Designing a minibinder against bacterial archease

A tyrosine on a strand of the target, a bacterial archease, was the most distinctive residue of the site, offering a broad aromatic face beside backbone groups available for pairing. A small helix-and-sheet binder of 72 residues was modelled against it. All structures here were computed, and every effect on binding is likewise a prediction, with no measurement behind it.

Target sequence: MRERAIDYQSINQKADRGFQLEAPSLERLYIDSALAMTDQQVKLTTIQGGERFEVLVESNTREELLALWLNEILQLFENNKFLPRQIYFSQFNGTKIKATLMGETYNPIKHGHITKLKSILPENLKLGTLNQGDNIFFAQVLLDK

Starting binder: MLEYRRLGKDELAFAVEVDDLEIEGEVERTDDGFDALAFAIVLDPDADVSPEEVEELVEREVAELIEEAFDQ

This is the structural model for those sequences.
Amino acid sequence: MRERAIDYQSINQKADRGFQLEAPSLERLYIDSALAMTDQQVKLTTIQGGERFEVLVESNTREELLALWLNEILQLFENNKFLPRQIYFSQFNGTKIKATLMGETYNPIKHGHITKLKSILPENLKLGTLNQGDNIFFAQVLLDK
Amino acid sequence: MLEYRRLGKDELAFAVEVDDLEIEGEVERTDDGFDALAFAIVLDPDADVSPEEVEELVEREVAELIEEAFDQ
């Protein structure tokens, strides 16, 4: 497998920590945000399959939906030590995500040291578009704020 | 519908649209067979496809890609 499956930029300036990325669709933006967050916790490419979890989240705004999506994945780690690697959407729109996450249980020998993250607040997220010919979706996620 | 681009002798990136899904990913030939990394993206925001159906479609499309791209 390749070392990275996603392209994102880490934020680590002054007191701010997090990541930002661009994607060609909103669906891809949410997938890549989840995987970028996980890559901030462990090296993403050490995660293999074998386990799966179903996630259903709903919210009224895209920022709240993104926060709920990412926080649900953080809760899967807190409750089950689960780390995702692949994501299949069976439903995705501006207010609802139904997804299957495939990955494995954290193993400190295999995955190394894990960076624990606090719950993500919607006010620490930015979402938008960058209209440079094609619609490009943009997200910035501040962690541990 | 199925598009792929070779990234190297043993590695390709792909995208395929089937039913209400776009499946994107990469496949790499290894000593033991093939490793695949895939993502499923719904194209219709009103679609509600069963998780099992999504998984079956992904597995089928990856298997067909491997046969077309590597078993030639």

At the start, the binder's fourth strand ran along the target strand bearing that tyrosine, Tyr88, and its Ala40 formed backbone hydrogen bonds with target Ile87 and Phe89. The binder's helix covered Tyr88, while its Phe39 and Ile41 met the target's helical surface around Ile31. Each candidate was compared with the parent sequence, meaning the best design up to that point. Substitutions were always in the binder.

1. Valine was put in place of Leu37, a fourth-strand residue that packed against target Ala5, Arg85 and Gln86. Computed binding went down sharply, and no reliable complex emerged. Valine is shorter and branches next to the backbone, so it may have lacked the reach to cover those residues.

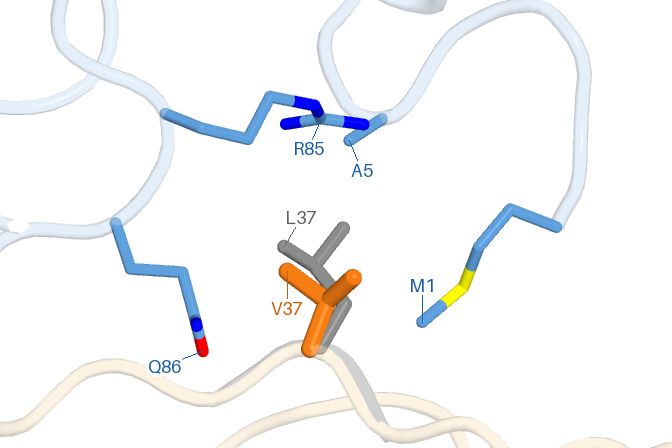
Valine in place of Leu37 near target Ala5, Arg85 and Gln86, with the old side chain gray, the new one orange and target residues blue. These views use one predicted model apiece and draw its polar contacts as dashes; the text follows the consensus of the predictions, so the two can differ.

2. This candidate had serine in place of Ala38, whose backbone was hydrogen-bonded to target Gln86. It was a far poorer predicted binder, with no trustworthy placement on the target. Serine can make the same backbone bond, so the cost may have come from bringing a hydroxyl into a closely packed spot.

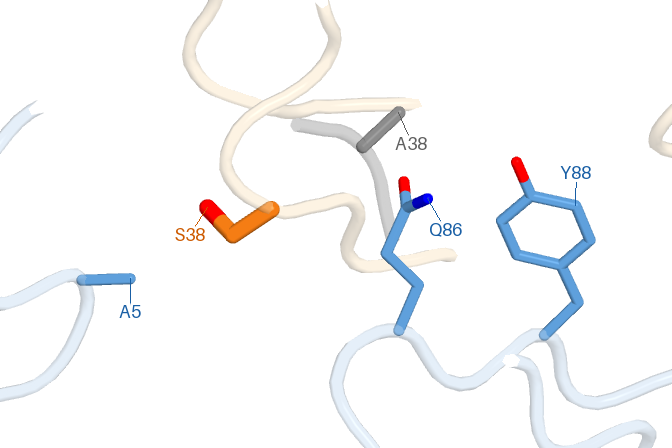
Serine in place of Ala38, with target Ala5, Gln86 and Tyr88.

3. Tryptophan went in place of Asp35, which lay against target Met1, and leucine in place of Val58, a helix residue resting on target Tyr88. The pair was expected to hurt greatly, and the docking became uncertain. Both substitutions added bulk, and either could have crowded the interface.

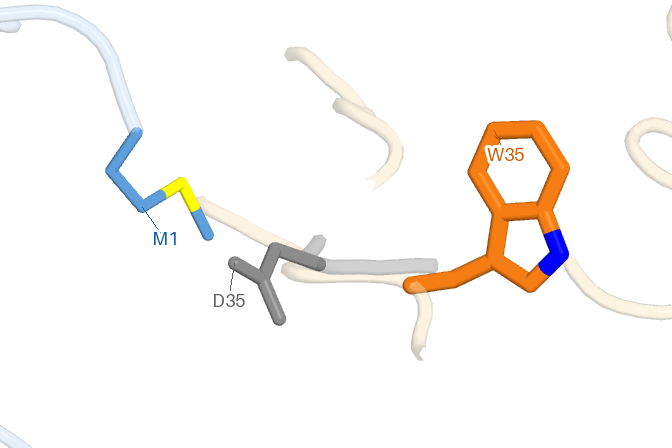
Tryptophan in place of Asp35, with target Met1.

4. Leucine in place of Val58 was next paired with glutamine in place of Glu24, a third-strand residue salt-bridged to target Arg28. Predicted affinity fell steeply, leaving no dependable model of the complex. Glutamine removed the bridge's negative charge, but Leu58 was common to this candidate and the previous one, making it a suspect without proving it responsible.

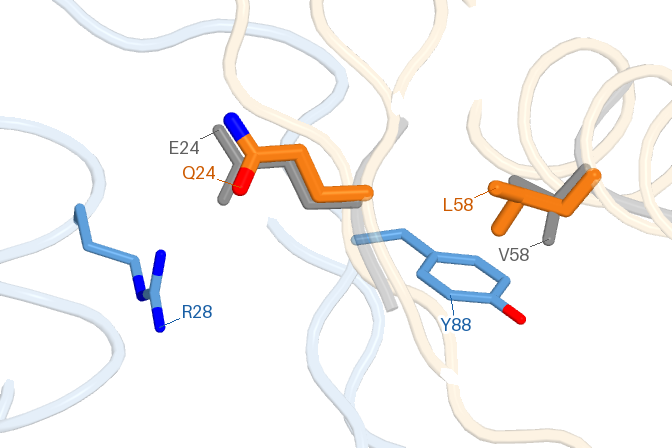
Leucine in place of Val58 and glutamine in place of Glu24, with target Tyr88 and Arg28.

5. Methionine was introduced in place of both Leu7, a first-strand residue with no steady target contact, and Ala36, which only grazed target Gln86. The candidate was far inferior by the computed score and could not be docked with confidence. The sparse original contacts did not explain this, though disturbed packing within the binder was possible.

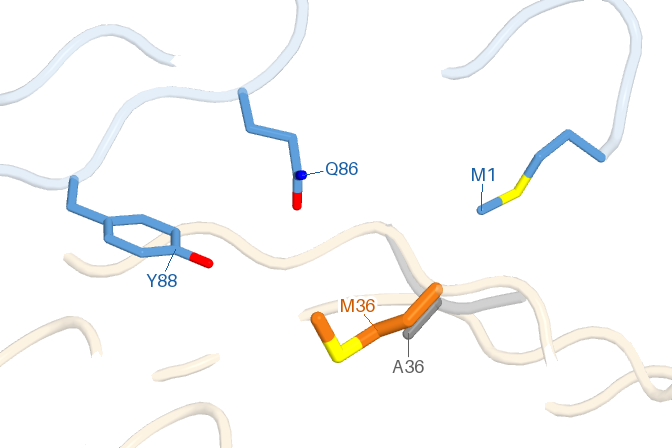
Methionine in place of Ala36, with target Met1, Gln86 and Tyr88.

6. Isoleucine was placed at Val42, which packed along target Phe89 through Phe92, and proline at Val54, which touched target Tyr88 and Ser90. Together they were expected to reduce affinity severely, and no clear binding position was found. Proline removes a backbone hydrogen-bond donor and may have distorted the helix, although its effect was not separated from that of Ile42.

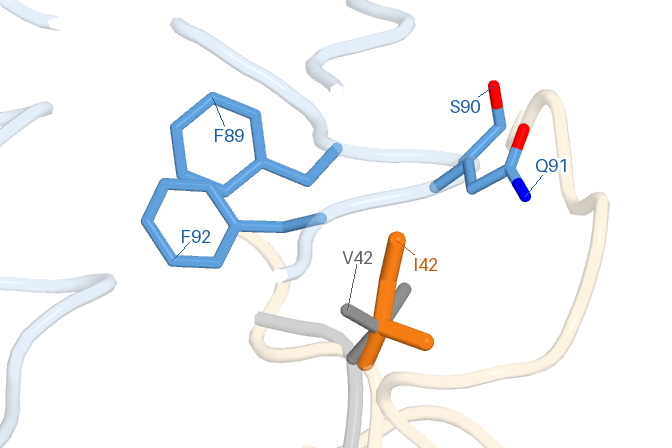
Isoleucine in place of Val42, with target Phe89, Ser90, Gln91 and Phe92.

7. Isoleucine in place of Val54 changed the same helix contact with target Tyr88 and Ser90, this time alone. Computed binding went down. Ile54 kept Tyr88 but lost Ser90, and binder Val49 lost its backbone hydrogen bond to Ser90, even as new contacts formed near the target's N-terminus. The extra carbon probably nudged the helix and preceding loop away from the target strand.

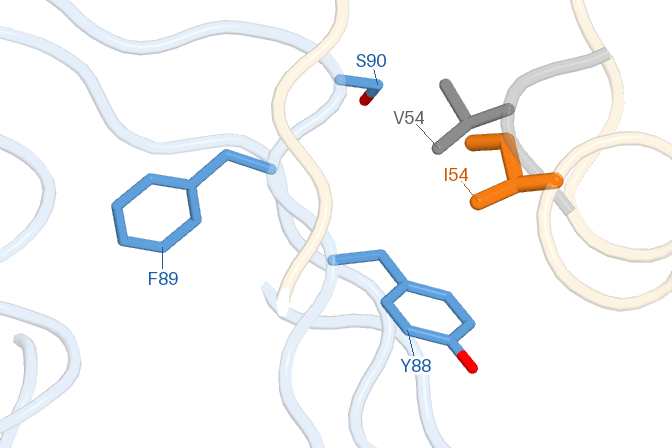
Isoleucine in place of Val54, with target Tyr88, Phe89 and Ser90.

8. The candidate carried leucine in place of Glu11, a second-strand residue brushing target Arg2, and glutamate in place of Asp35, which packed on target Met1. It was a much poorer predicted binder, and its position on the target was unresolved. Losing an acid near an arginine might have mattered, but so light a contact hardly accounted for the drop.

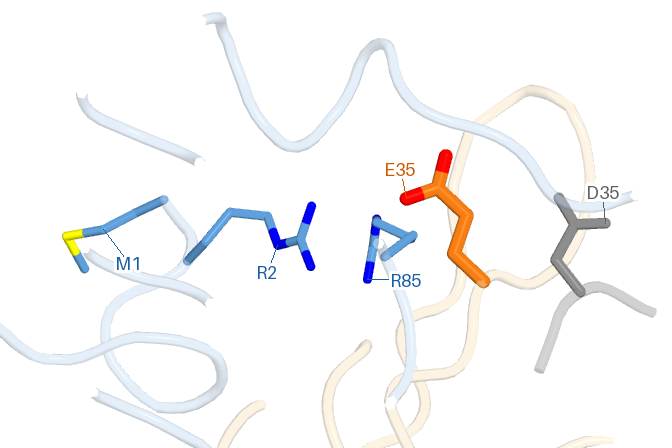
Glutamate in place of Asp35, with target Met1, Arg2 and Arg85.

9. Tyrosine was put in place of Glu24, the salt-bridge partner of target Arg28, and asparagine in place of Ala47, a loop residue barely reaching target Ser90 and Gln91. The pair was expected to enhance affinity greatly, and this candidate became the parent sequence. Tyr24 packed against Arg28, binder Glu22 took over the salt bridge, and binder Phe39 gained contacts with target Gln86 and Ile87. An aromatic ring suits arginine's flat, charged end, so Arg28 plausibly benefited from having both a ring and an acid. Asn47 made no steady contact, but neither substitution was tested alone.

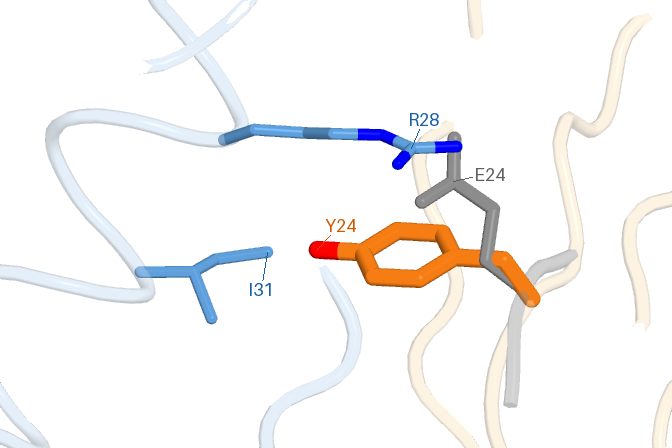
Tyrosine in place of Glu24, with target Arg28 and Ile31.

10. Valine in place of Ile41 shortened a fourth-strand side chain that now touched target Glu27, Ile31 and Phe89. Computed binding stayed about level, and the parent sequence was kept. Val41 lost Ile31 but held the other two, suggesting that the missing carbon contributed little.

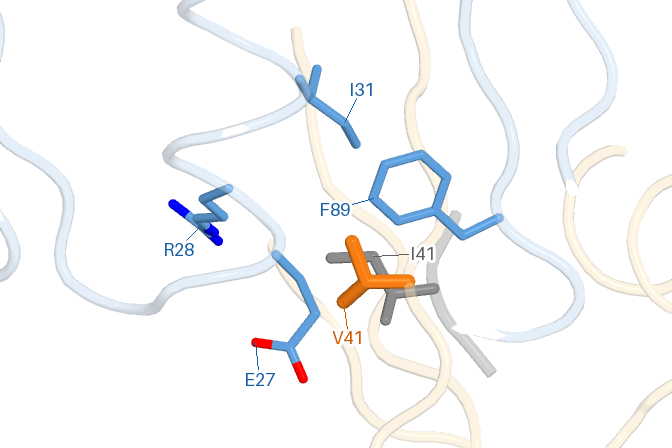
Valine in place of Ile41, with target Glu27, Arg28, Ile31 and Phe89.

11. Valine in place of Leu37 was tried in the new parent sequence, where the leucine packed on target Arg4, Arg85 and Gln86. The substitution was expected to hurt. Val37 retained only Arg85, and new contacts from binder Glu26 to target Arg4 and Ala5 did not compensate. As in the first candidate, leucine's reach appeared to matter.

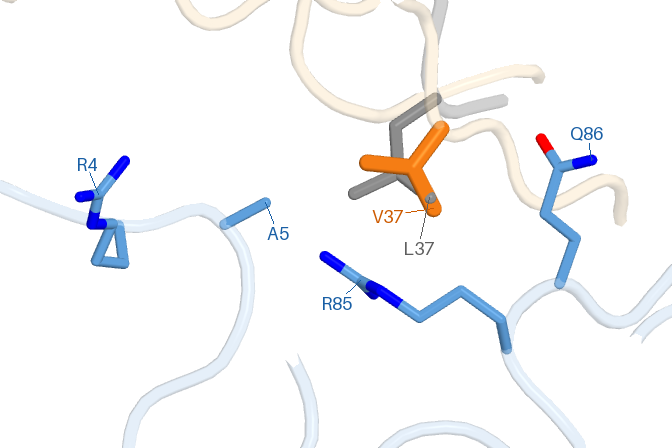
Valine in place of Leu37, with target Arg4, Ala5, Arg85 and Gln86.

12. Alanine went in place of third-strand Glu28, which packed on target Met1 and formed a salt bridge with target Arg4, and glutamine in place of Asp35, which grazed Arg4. Computed binding dropped a long way. Ala28 had no steady contact, Gln35 only skimmed target Thr45, Gln48 and Arg85, and the binder shifted, its Leu37 and Ala38 both losing target Gln86. Removing two acids beside an arginine may have loosened this end of the interface.

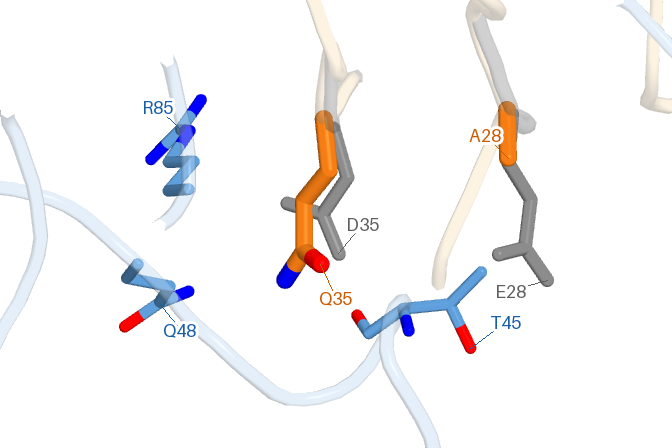
Glutamine in place of Asp35 and alanine in place of Glu28, with target Thr45, Gln48 and Arg85.

13. Lysine was put in place of Ala15, a second-strand residue just touching target Arg28, and tryptophan in place of Tyr24, which packed on that arginine. Predicted affinity was essentially unchanged, so the parent sequence stayed. Lys15 found no steady partner, while Trp24 covered Arg28 and reached target Ile31, which binder Ile41 no longer touched. Either aromatic ring seemed acceptable here.

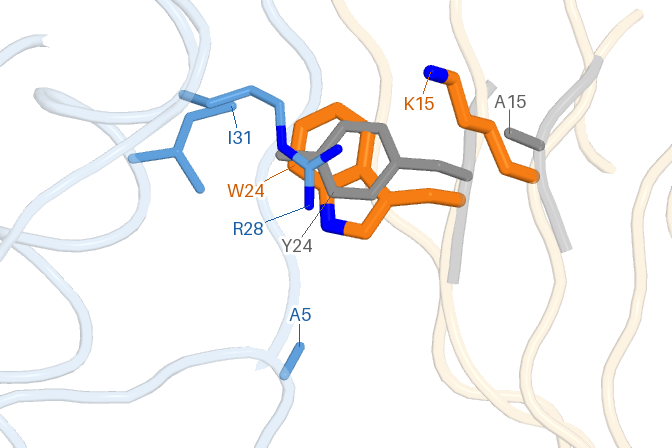
Tryptophan in place of Tyr24 and lysine in place of Ala15, with target Arg28 and Ile31.

14. Proline in place of Phe39 was combined with leucine in place of Ala40. The phenylalanine had packed on target Ile31, Leu35, Gln86 and Ile87, while the alanine paired with the target strand and touched Tyr88. The result was a far poorer predicted binder that yielded no credible complex. Proline removed a large hydrophobic contact and leucine may have collided with Tyr88, so either could have disrupted the strand pairing.

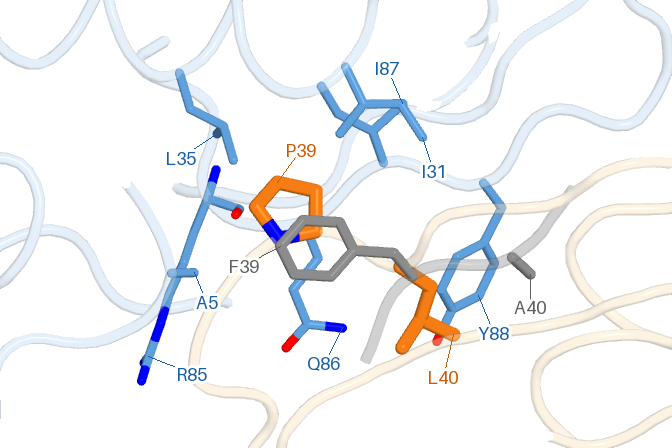
Proline in place of Phe39 and leucine in place of Ala40, with target Ile31, Leu35, Ile87 and Tyr88.

15. Asparagine was placed at Leu7, which still had no steady target contact. This was expected to reduce affinity sharply. Asn7 packed on target Glu3 and hydrogen-bonded to its backbone, and binder Tyr24 gained contacts too, but binder Leu37 lost target Gln86 and binder Pro51 lost target Glu54. Leucine may have supported the binder's own packing, and the added contacts evidently did not offset its removal.

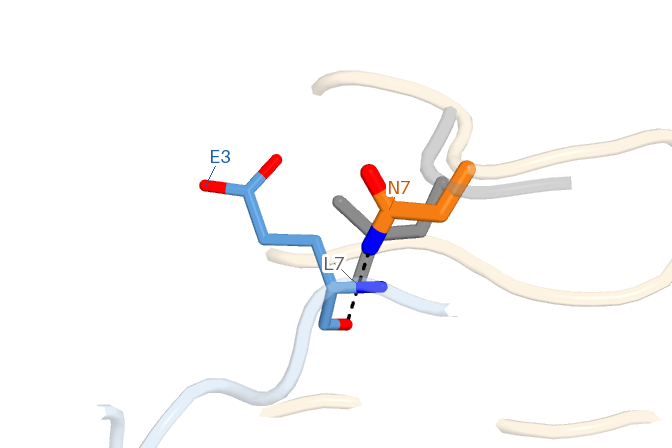
Asparagine in place of Leu7, with target Glu3.

16. Glutamate went in place of Asp35, lightly touching target Arg4, and proline in place of Ala38, the backbone partner of target Gln86. Computed binding went far down, with no reliable docking. Proline lacks an amide hydrogen and could have broken the strand pairing, but Glu35, also present in the eighth candidate, could not be excluded.

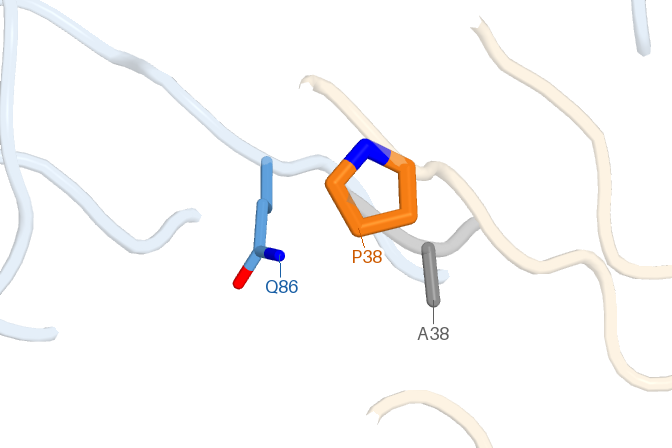
Proline in place of Ala38, with target Gln86.

17. Proline was put in place of Val42, which in this parent sequence made a backbone hydrogen bond with target Phe89 and packed on Ser90. It was expected to help, and became the new parent sequence. Pro42 gave up that bond but packed against Phe89, Ser90 and Gln91. Near the end of the strand, its ring may have fixed the backbone in a suitable shape while covering more target surface.

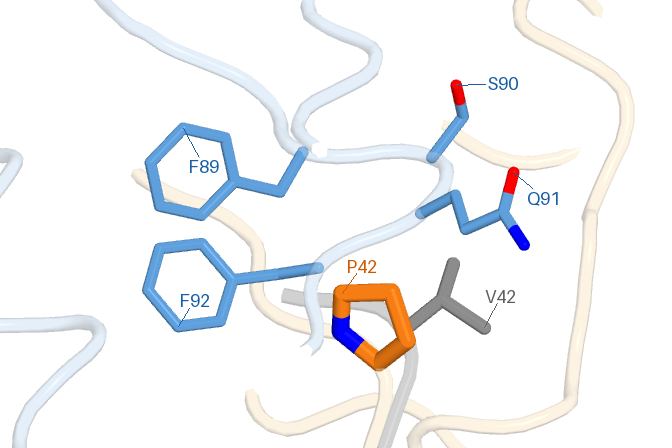
Proline in place of Val42, with target Phe89, Ser90, Gln91 and Phe92.

The best design carried Tyr24, Pro42 and Asn47. It was a far better predicted binder than the start, and its interface was modelled with confidence.

Final binder: MLEYRRLGKDELAFAVEVDDLEIYGEVERTDDGFDALAFAIPLDPDNDVSPEEVEELVEREVAELIEEAFDQ

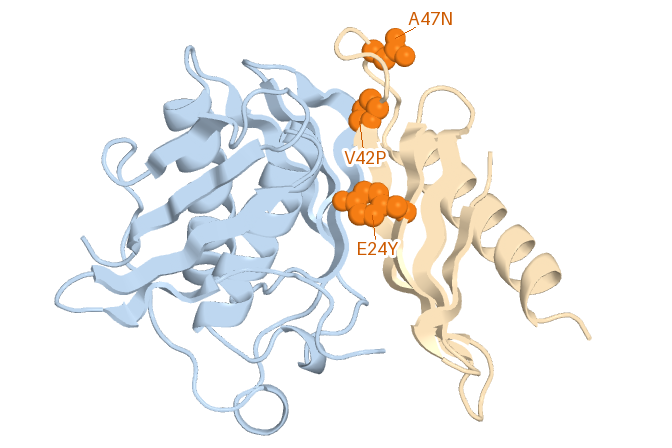
The final complex, with the target pale blue, the binder pale orange and side chains differing from the start as orange spheres.

The predictions favored a binder that paired with the target's strand from Gln86 to Ser90, through the backbones of binder Ala38, Ala40 and Val49. Small side chains suited binder positions 38 and 40, leucine was preferred to valine at 37, and proline suited 42. Binder Phe39 covered target Ile31 and Leu35, while position 41 accepted isoleucine or valine. Target Arg28 appeared best served by an aromatic ring at binder position 24 with an acid at 22. Over target Tyr88, the models favored compact valines at binder positions 54 and 58, flanked by salt bridges from binder Glu55 to target Arg52 and binder Asp48 to target Lys98.

The clearest things to avoid, by prediction, were serine at 38, valine at 37, isoleucine at 54 and asparagine at 7. Proline at 38, 39 or 54, leucine at 40 or 58, and replacement of Glu28 or Asp35 also accompanied large computed losses, but only in pairs, so their individual costs remained uncertain.